Designing a minibinder against a pyridoxamine 5'-phosphate oxidase family protein

The target was a pyridoxamine 5'-phosphate oxidase family protein from Actinomycetota.

Target sequence: MSTERFELPTWESLSLLRSRQVGRMCVVDHGFPVALPINYVVLAADDPCQVVVRTGPQTIVGRSEGPASLEVDHVDEVAREAWSVIVRGTLRHVTGAHGLPDPGPWLDGRHHWMVLTASAVSGRRFVGRPGTDVFSVEWQLKTS

Starting binder sequence: DALEEMFDLKSRAREEVEAAKNKKEAIEIAERYIKITEESDNPFKDAFAENLKALKAYLIARK

Co-folded model of the target and the binder:
Amino acid sequence: MSTERFELPTWESLSLLRSRQVGRMCVVDHGFPVALPINYVVLAADDPCQVVVRTGPQTIVGRSEGPASLEVDHVDEVAREAWSVIVRGTLRHVTGAHGLPDPGPWLDGRHHWMVLTASAVSGRRFVGRPGTDVFSVEWQLKTS
Amino acid sequence: DALEEMFDLKSRAREEVEAAKNKKEAIEIAERYIKITEESDNPFKDAFAENLKALKAYLIARK
């Protein structure tokens, strides 16, 4: 009994990524991997793909410049389908050097904006057989 | 805050789409928010409009 998996082309992965609002930013905190829910927006340019997130200067994500990834997924239990997109990259504080509009009067200096600049974007689609959960076997293997 | 405004707009669009009665209504909601975003003075409008267009494309493609 197996779930079928399909690697998605990059354009589809980016489209799915843009279609959602919340993901899990994965960072290392005191030597341990953590995944934290976060709202994001994908910038219009695709090369490199850049994702902006809002956080606070004292949050785990706000203190985590460096290697990071964002995972976004959706499960349709009725259709027995799911997809997952992972953006791997480097997380840094937003500056004018990232090609963003001048933040001047448009940004509150008290908010802490981060950008994840992708080095890789990957996506997969999962299709479950009738009578099985889409992710039940897959998720147990990945979390165990 | 210009980023905050755009994040709030995107969140509201998603909430209304999720509450839509059917697929046609969901697509019409997405189109309305795309127009609102594109007509704004917000410096981040292109990014947020592209994200809303991706939502619309996703809604159209779903069976």

All structures and binding changes described here were computed predictions, and none was measured.

1. The N51V candidate was predicted to engage the target less strongly than the starting design, the first incumbent. Asn51, in the binder's third helix, had rested against target Arg18 and hydrogen-bonded to the backbone of target Val42. With valine, the binder could not be placed reliably. Valine's side chain cannot form that bond, which may explain the loss.

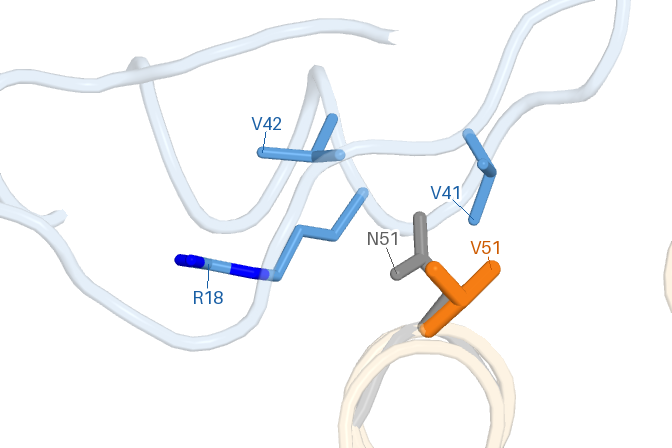
N51V overlaid on the incumbent's pose, with the old side chain gray, the new one orange, and target Arg18, Val41 and Val42 blue. In every panel, a dashed line is a polar contact in that particular model; the description keeps to bonds found in a majority of the models.

2. The pair under evaluation was E4R and S11G, and the result was a tighter predicted binder than the incumbent. In the binder's first helix, Glu4 had formed a salt bridge with target Arg54. Arg4 brought a like charge near Arg54, but packed against and hydrogen-bonded to target His111. Binder position 11 only grazed target Gln21 before and after, while binder Phe44 gained contact with target Leu43. The new contacts may have outweighed the repulsion, though neither mutation was tested alone. Both were carried forward.

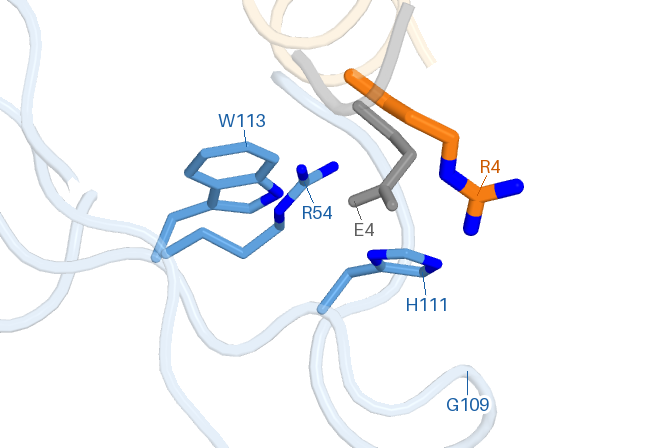
E4R with target Arg54, Gly109, His111 and Trp113.

3. The form carrying F7E and E50Q gripped the target far less tightly than the incumbent in the prediction. Phe7, in the binder's first helix, had nestled among target Asn39, Tyr40, Val41, Val52 and Trp113, whereas binder Glu50 had only brushed target Arg18. No dependable complex emerged. Putting a charge into a largely hydrophobic site was the likelier cause, but the two effects were not separated.

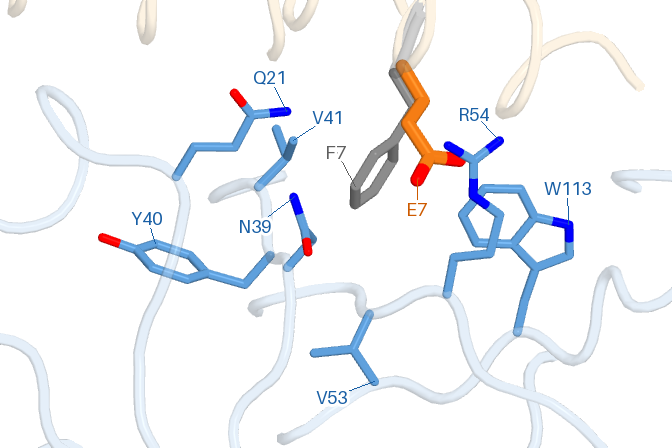
F7E overlaid on the incumbent's pose, near target Asn39, Tyr40, Val41 and Trp113.

4. Predicted binding strength for F44A was far lower than for the incumbent. Phe44, in a binder loop, had lain against target Leu43 and Pro101, and the alanine candidate had no well-defined placement. A methyl group probably could not cover the nonpolar surface that the ring had reached.

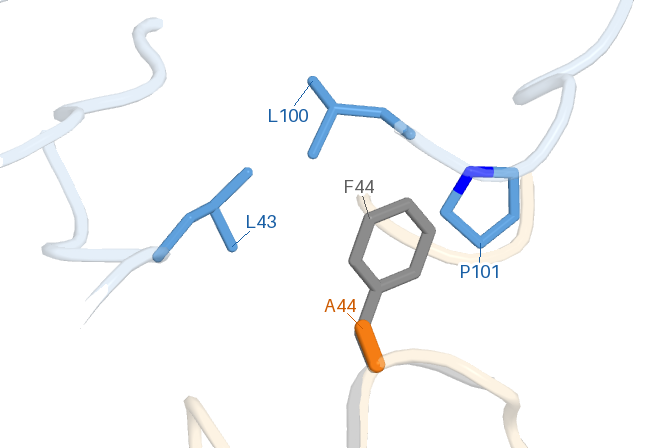
F44A overlaid on the incumbent's pose, with target Leu43, Leu100 and Pro101.

5. The candidate with R62S and K63R was modelled as engaging the target less strongly than the incumbent did. In the binder's tail, Arg62 had packed against target Asp76 and formed a salt bridge with it, while Lys63 had no lasting partner. The bound arrangement became uncertain. Losing the charge pair was a plausible cause, although this candidate alone could not establish it.

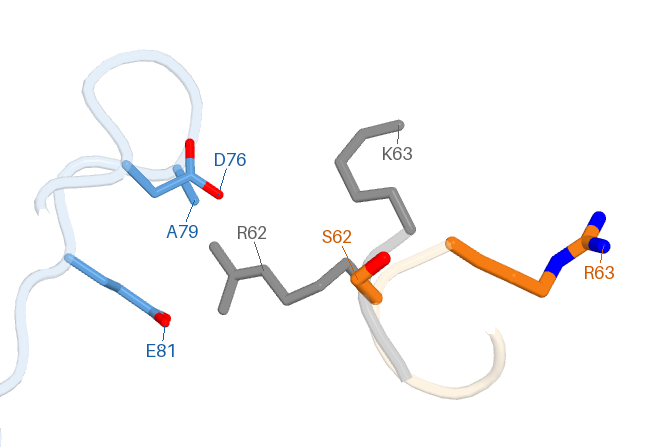
R62S and K63R overlaid on the incumbent's pose, with target Asp76, Ala79 and Glu81.

6. Evaluated by itself, R62S gave a looser predicted binder than the incumbent. Again the binder's position was unresolved, so the serine was enough to do harm without K63R. Short and neutral, it presumably could not replace arginine's attraction to target Asp76.

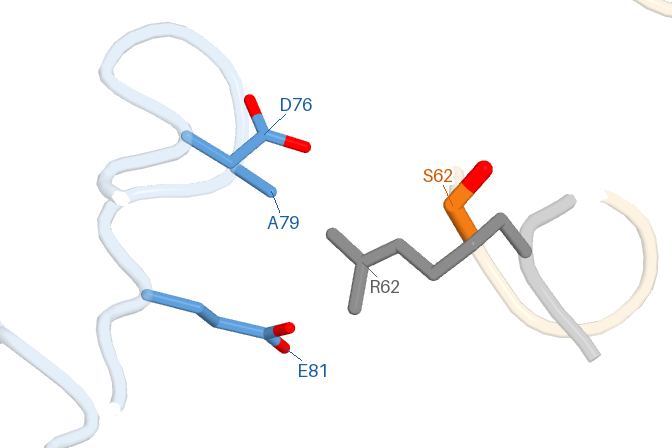
R62S with target Asp76, Ala79 and Glu81.

7. The form with F7L and R62Y was expected to grip the target far less tightly than the incumbent. Leucine kept binder position 7 hydrophobic but removed the ring beside target Tyr40 and Trp113, and tyrosine at 62 removed the charge facing target Asp76. No trustworthy pose resulted, and either mutation could have contributed.

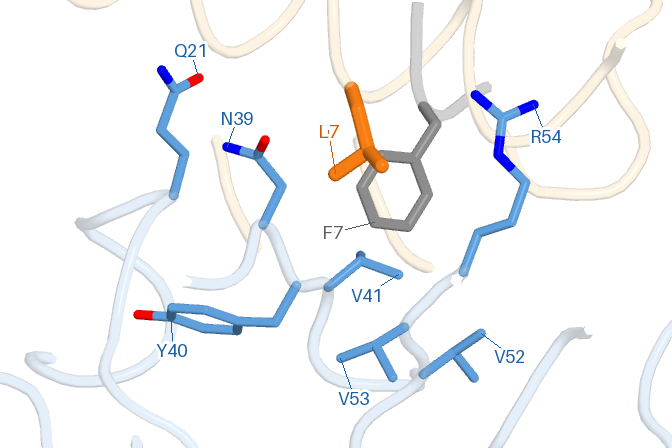
F7L among target Asn39, Tyr40, Val41 and Val52.

8. Computed binding strength for D1Y came out lower than for the incumbent. Asp1, at the binder's amino terminus, had only skimmed target Pro103 and Trp113, yet the tyrosine candidate could not be positioned with confidence. Such faint contacts did not explain the result.

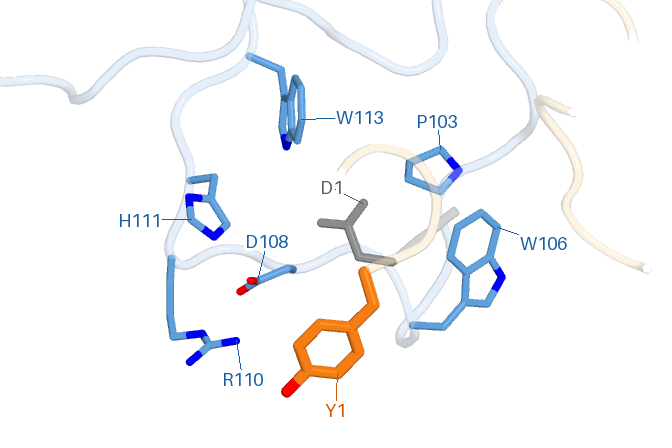
D1Y near target Pro103, Trp106, His111 and Trp113.

9. The candidate with L3R and K10I was predicted to engage the target far less strongly than the incumbent did. In the binder's first helix, Leu3 had packed against target Val52 and Trp113, and Lys10 had hydrogen-bonded to the backbone of target Arg20. The new complex was poorly defined. One mutation put a charge against hydrophobic residues and the other removed a hydrogen-bond donor, so either or both may have been responsible.

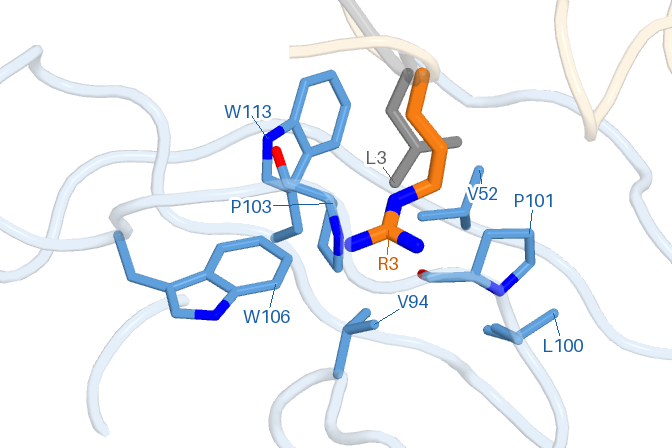
L3R overlaid on the incumbent's pose, near target Val52, Leu100 and Trp113.

10. The mutation under evaluation was Y58L, and it gave a much looser modelled binder than the incumbent. Tyr58, in the binder's third helix, had leaned on target Leu16 and Ser19 and hydrogen-bonded to target His74. Leucine yielded no reliable placement. The site seemed to need the ring's reach, the hydroxyl, or both, and leucine offers neither.

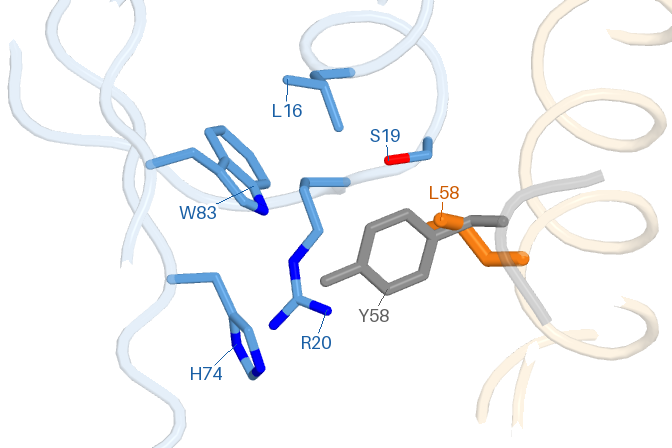
Y58L with target Leu16, Ser19, Arg20, His74 and Trp83.

11. The form carrying F7H and A47I had a far weaker predicted grip than the incumbent. Histidine put a smaller, more polar ring where binder Phe7 had met target Tyr40, Val41 and Trp113. Isoleucine added bulk in the binder's third helix, where Ala47 had already touched target Leu43. No clear binding mode emerged, and polarity at one site could not be distinguished from crowding at the other as the cause.

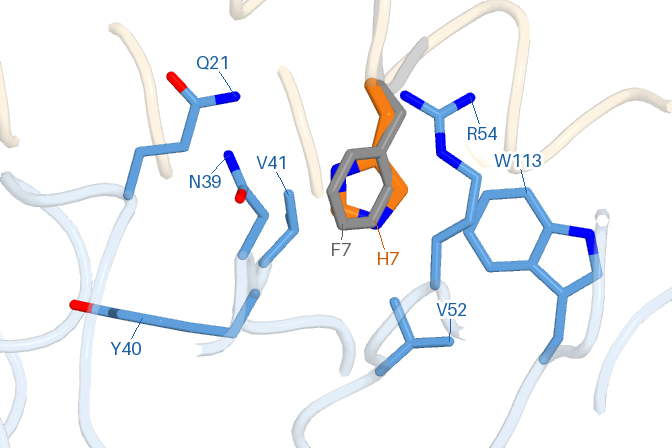
F7H overlaid on the incumbent's pose, near target Tyr40, Val41, Val52 and Trp113.

12. Modelled binding strength for E50N seemed lower than for the incumbent. Glu50, in the binder's third helix, had scarcely reached target Arg18, and Asn50 made only glancing contact with target Arg18 and Ala44. Elsewhere, binder Phe44 lost target Leu43, and binder Arg62 lost its packing and salt bridge with target Asp76. The cost may therefore have been indirect.

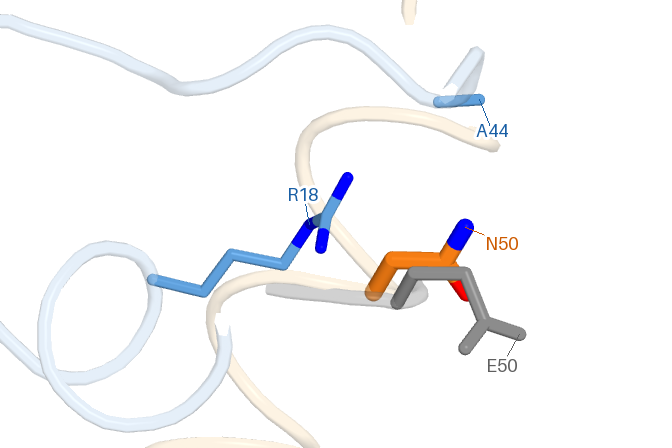
E50N with target Arg18 and Ala44.

13. The A54G candidate was computed to engage the target far less strongly than the incumbent did. Ala54, in the binder's third helix, had fitted against target Arg18 and Ser19, and with glycine the docking became uncertain. Glycine removes the contacting methyl group and tends to destabilize helices, and either effect could have mattered.

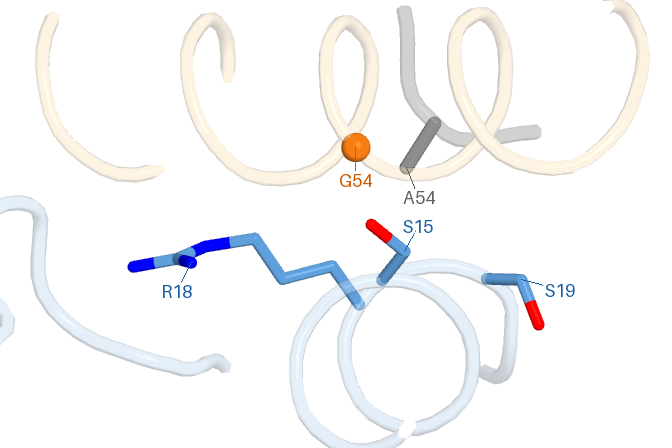
A54G with target Ser15, Arg18 and Ser19.

14. When F44Y was evaluated, the result was a far looser predicted binder than the incumbent. Tyrosine added only a hydroxyl to the binder ring that had met target Leu43 and Pro101, yet no convincing complex was found. This nonpolar patch may have offered the hydroxyl too little room or no hydrogen-bond partner.

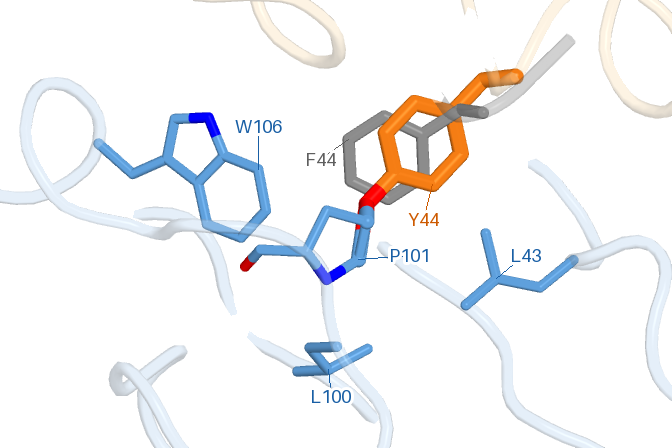
F44Y with target Leu43, Leu100, Pro101 and Trp106.

15. The R14K form was predicted to grip the target less tightly than the incumbent. Arg14, in the binder's first helix, had held its positive charge close to target Arg20. Lys14 packed against target Gln21, while binder Arg62 lost its packing on target Asp76. Lysine kept the positive charge, and the new contact apparently did not make up for what was lost.

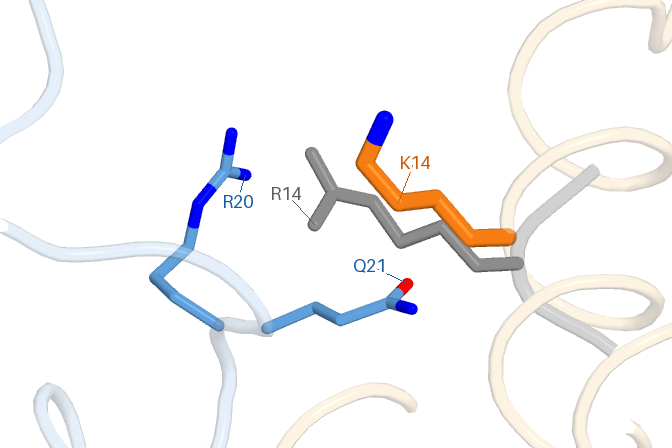
R14K with target Arg20 and Gln21.

16. Predicted binding strength for R14H was far higher than for the incumbent. Where binder Arg14 had faced a like charge, His14 packed against both target Arg20 and Gln21, although binder Arg62 lost its packing on target Asp76. Histidine is flat and mostly uncharged at neutral pH, so it probably relieved the repulsion while giving Arg20 a surface to lie against. This candidate became the incumbent, carrying R14H along with E4R and S11G.

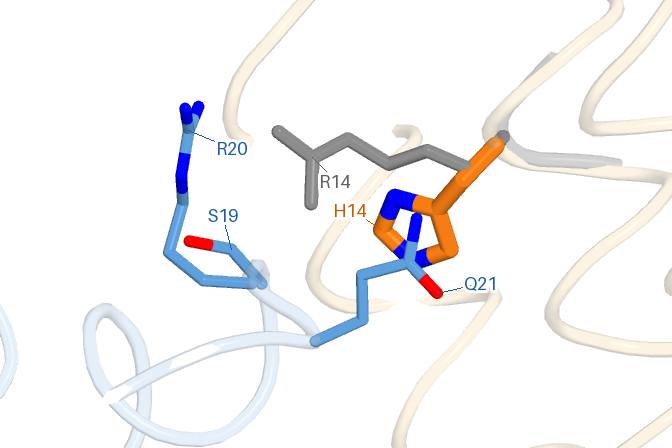
R14H with target Ser19, Arg20 and Gln21.

17. The H14L candidate was expected to engage the target far less strongly than the new incumbent did. Binder Leu14 kept histidine's contact with target Gln21 but not with Arg20. Binder Lys10 gained packing on Gln21, but binder Arg4 and Asn51 lost theirs on target His111 and Val42, respectively, and binder Tyr58 lost a hydrogen bond to target Trp83. Removing the charge at position 14 thus seemed insufficient without histidine's fit against Arg20.

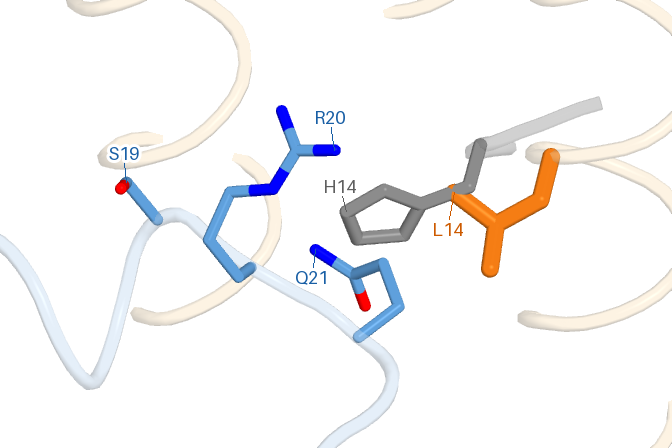
H14L with target Ser19, Arg20 and Gln21.

18. The mutations evaluated together were F7M and A54Y, and they gave a far looser computed binder than the incumbent. Flexible methionine replaced the binder ring seated among target Asn39, Tyr40, Val41, Val52, Arg54 and Trp113. Tyrosine put a large ring where binder Ala54 had sat close to target Arg18 and Ser19. The candidate had no secure placement, perhaps through poorer packing at the first site, crowding at the second, or both.

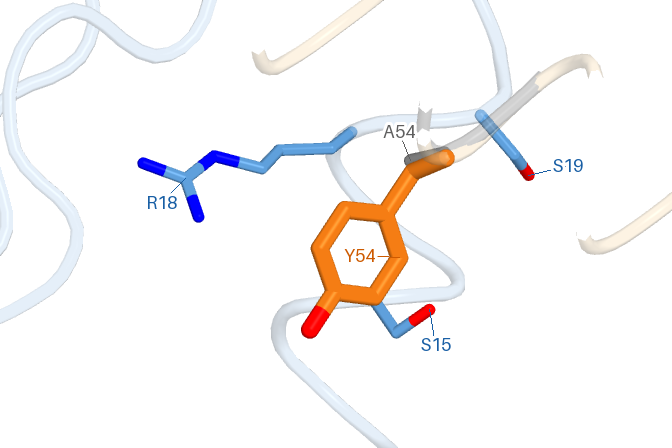
A54Y overlaid on the incumbent's pose, with target Ser15, Arg18 and Ser19.

19. The F44Q form was modelled as gripping the target far less tightly than the incumbent. Binder Phe44 had covered target Leu100 and Pro101. Gln44 kept Leu100 and hydrogen-bonded to the backbone of target Gly99, but gave up Pro101. Binder Lys10 gained a hydrogen bond to the backbone of target Tyr40, while binder Leu3 lost target Val52. The added hydrogen bonds apparently could not repay the lost hydrophobic packing.

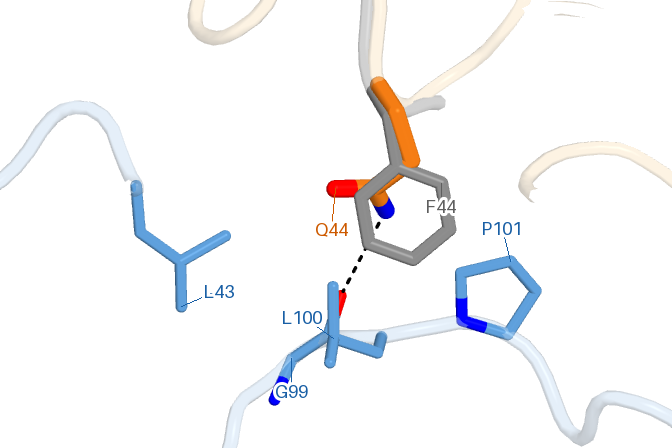
F44Q with target Leu43, Gly99, Leu100 and Pro101.

The best design was candidate 16, which carried E4R, S11G and R14H. It had a confidently modelled interface and was predicted to bind far more strongly than the starting design.

Final binder sequence: DALREMFDLKGRAHEEVEAAKNKKEAIEIAERYIKITEESDNPFKDAFAENLKALKAYLIARK

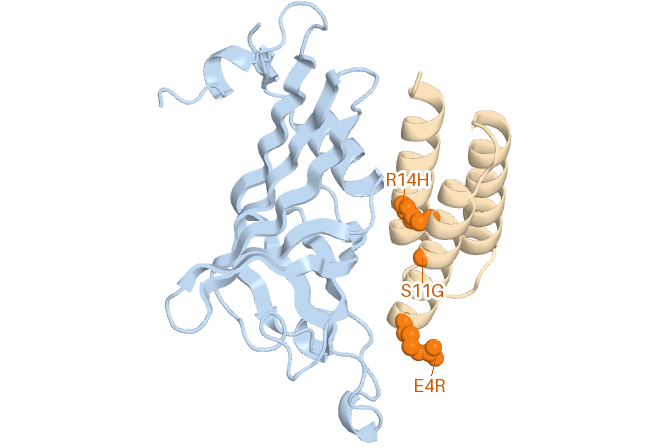
The final complex, with the target pale blue, the binder pale orange, and the side chains that differ from the start as orange spheres.

The predictions favored hydrophobic side chains against the target's nonpolar surface. The clearest case was binder Phe44, on target Leu100 and Pro101, where alanine, tyrosine and glutamine each did much worse. Binder Leu3 and Phe7 met target Val52 and Trp113, and every candidate that altered them fared badly, though always with a second mutation. Binder Pro43, Ala47 and Phe48 added nonpolar contacts but were not tested individually.

Along the target stretch from Leu16 to Gln21, the predictions favored histidine at binder position 14 over arginine, lysine or leucine. They also favored asparagine at 51, which bonded to the backbone of target Val42, a small alanine at 54, and tyrosine at 58, which bonded to target Trp83 in the final model. Binder Arg4 and Gly11 were favored as a pair. At the binder's edges, Asp1, Glu50 and Arg62 outperformed their replacements, although only Asp1, hydrogen-bonded to target Trp113, had a clear contact in the final model.

The changes the predictions disfavored were a positive charge at binder position 14, a smaller or more polar residue at 44, glycine at 54, and aliphatic replacements for the hydrogen-bonding side chains at 51 and 58.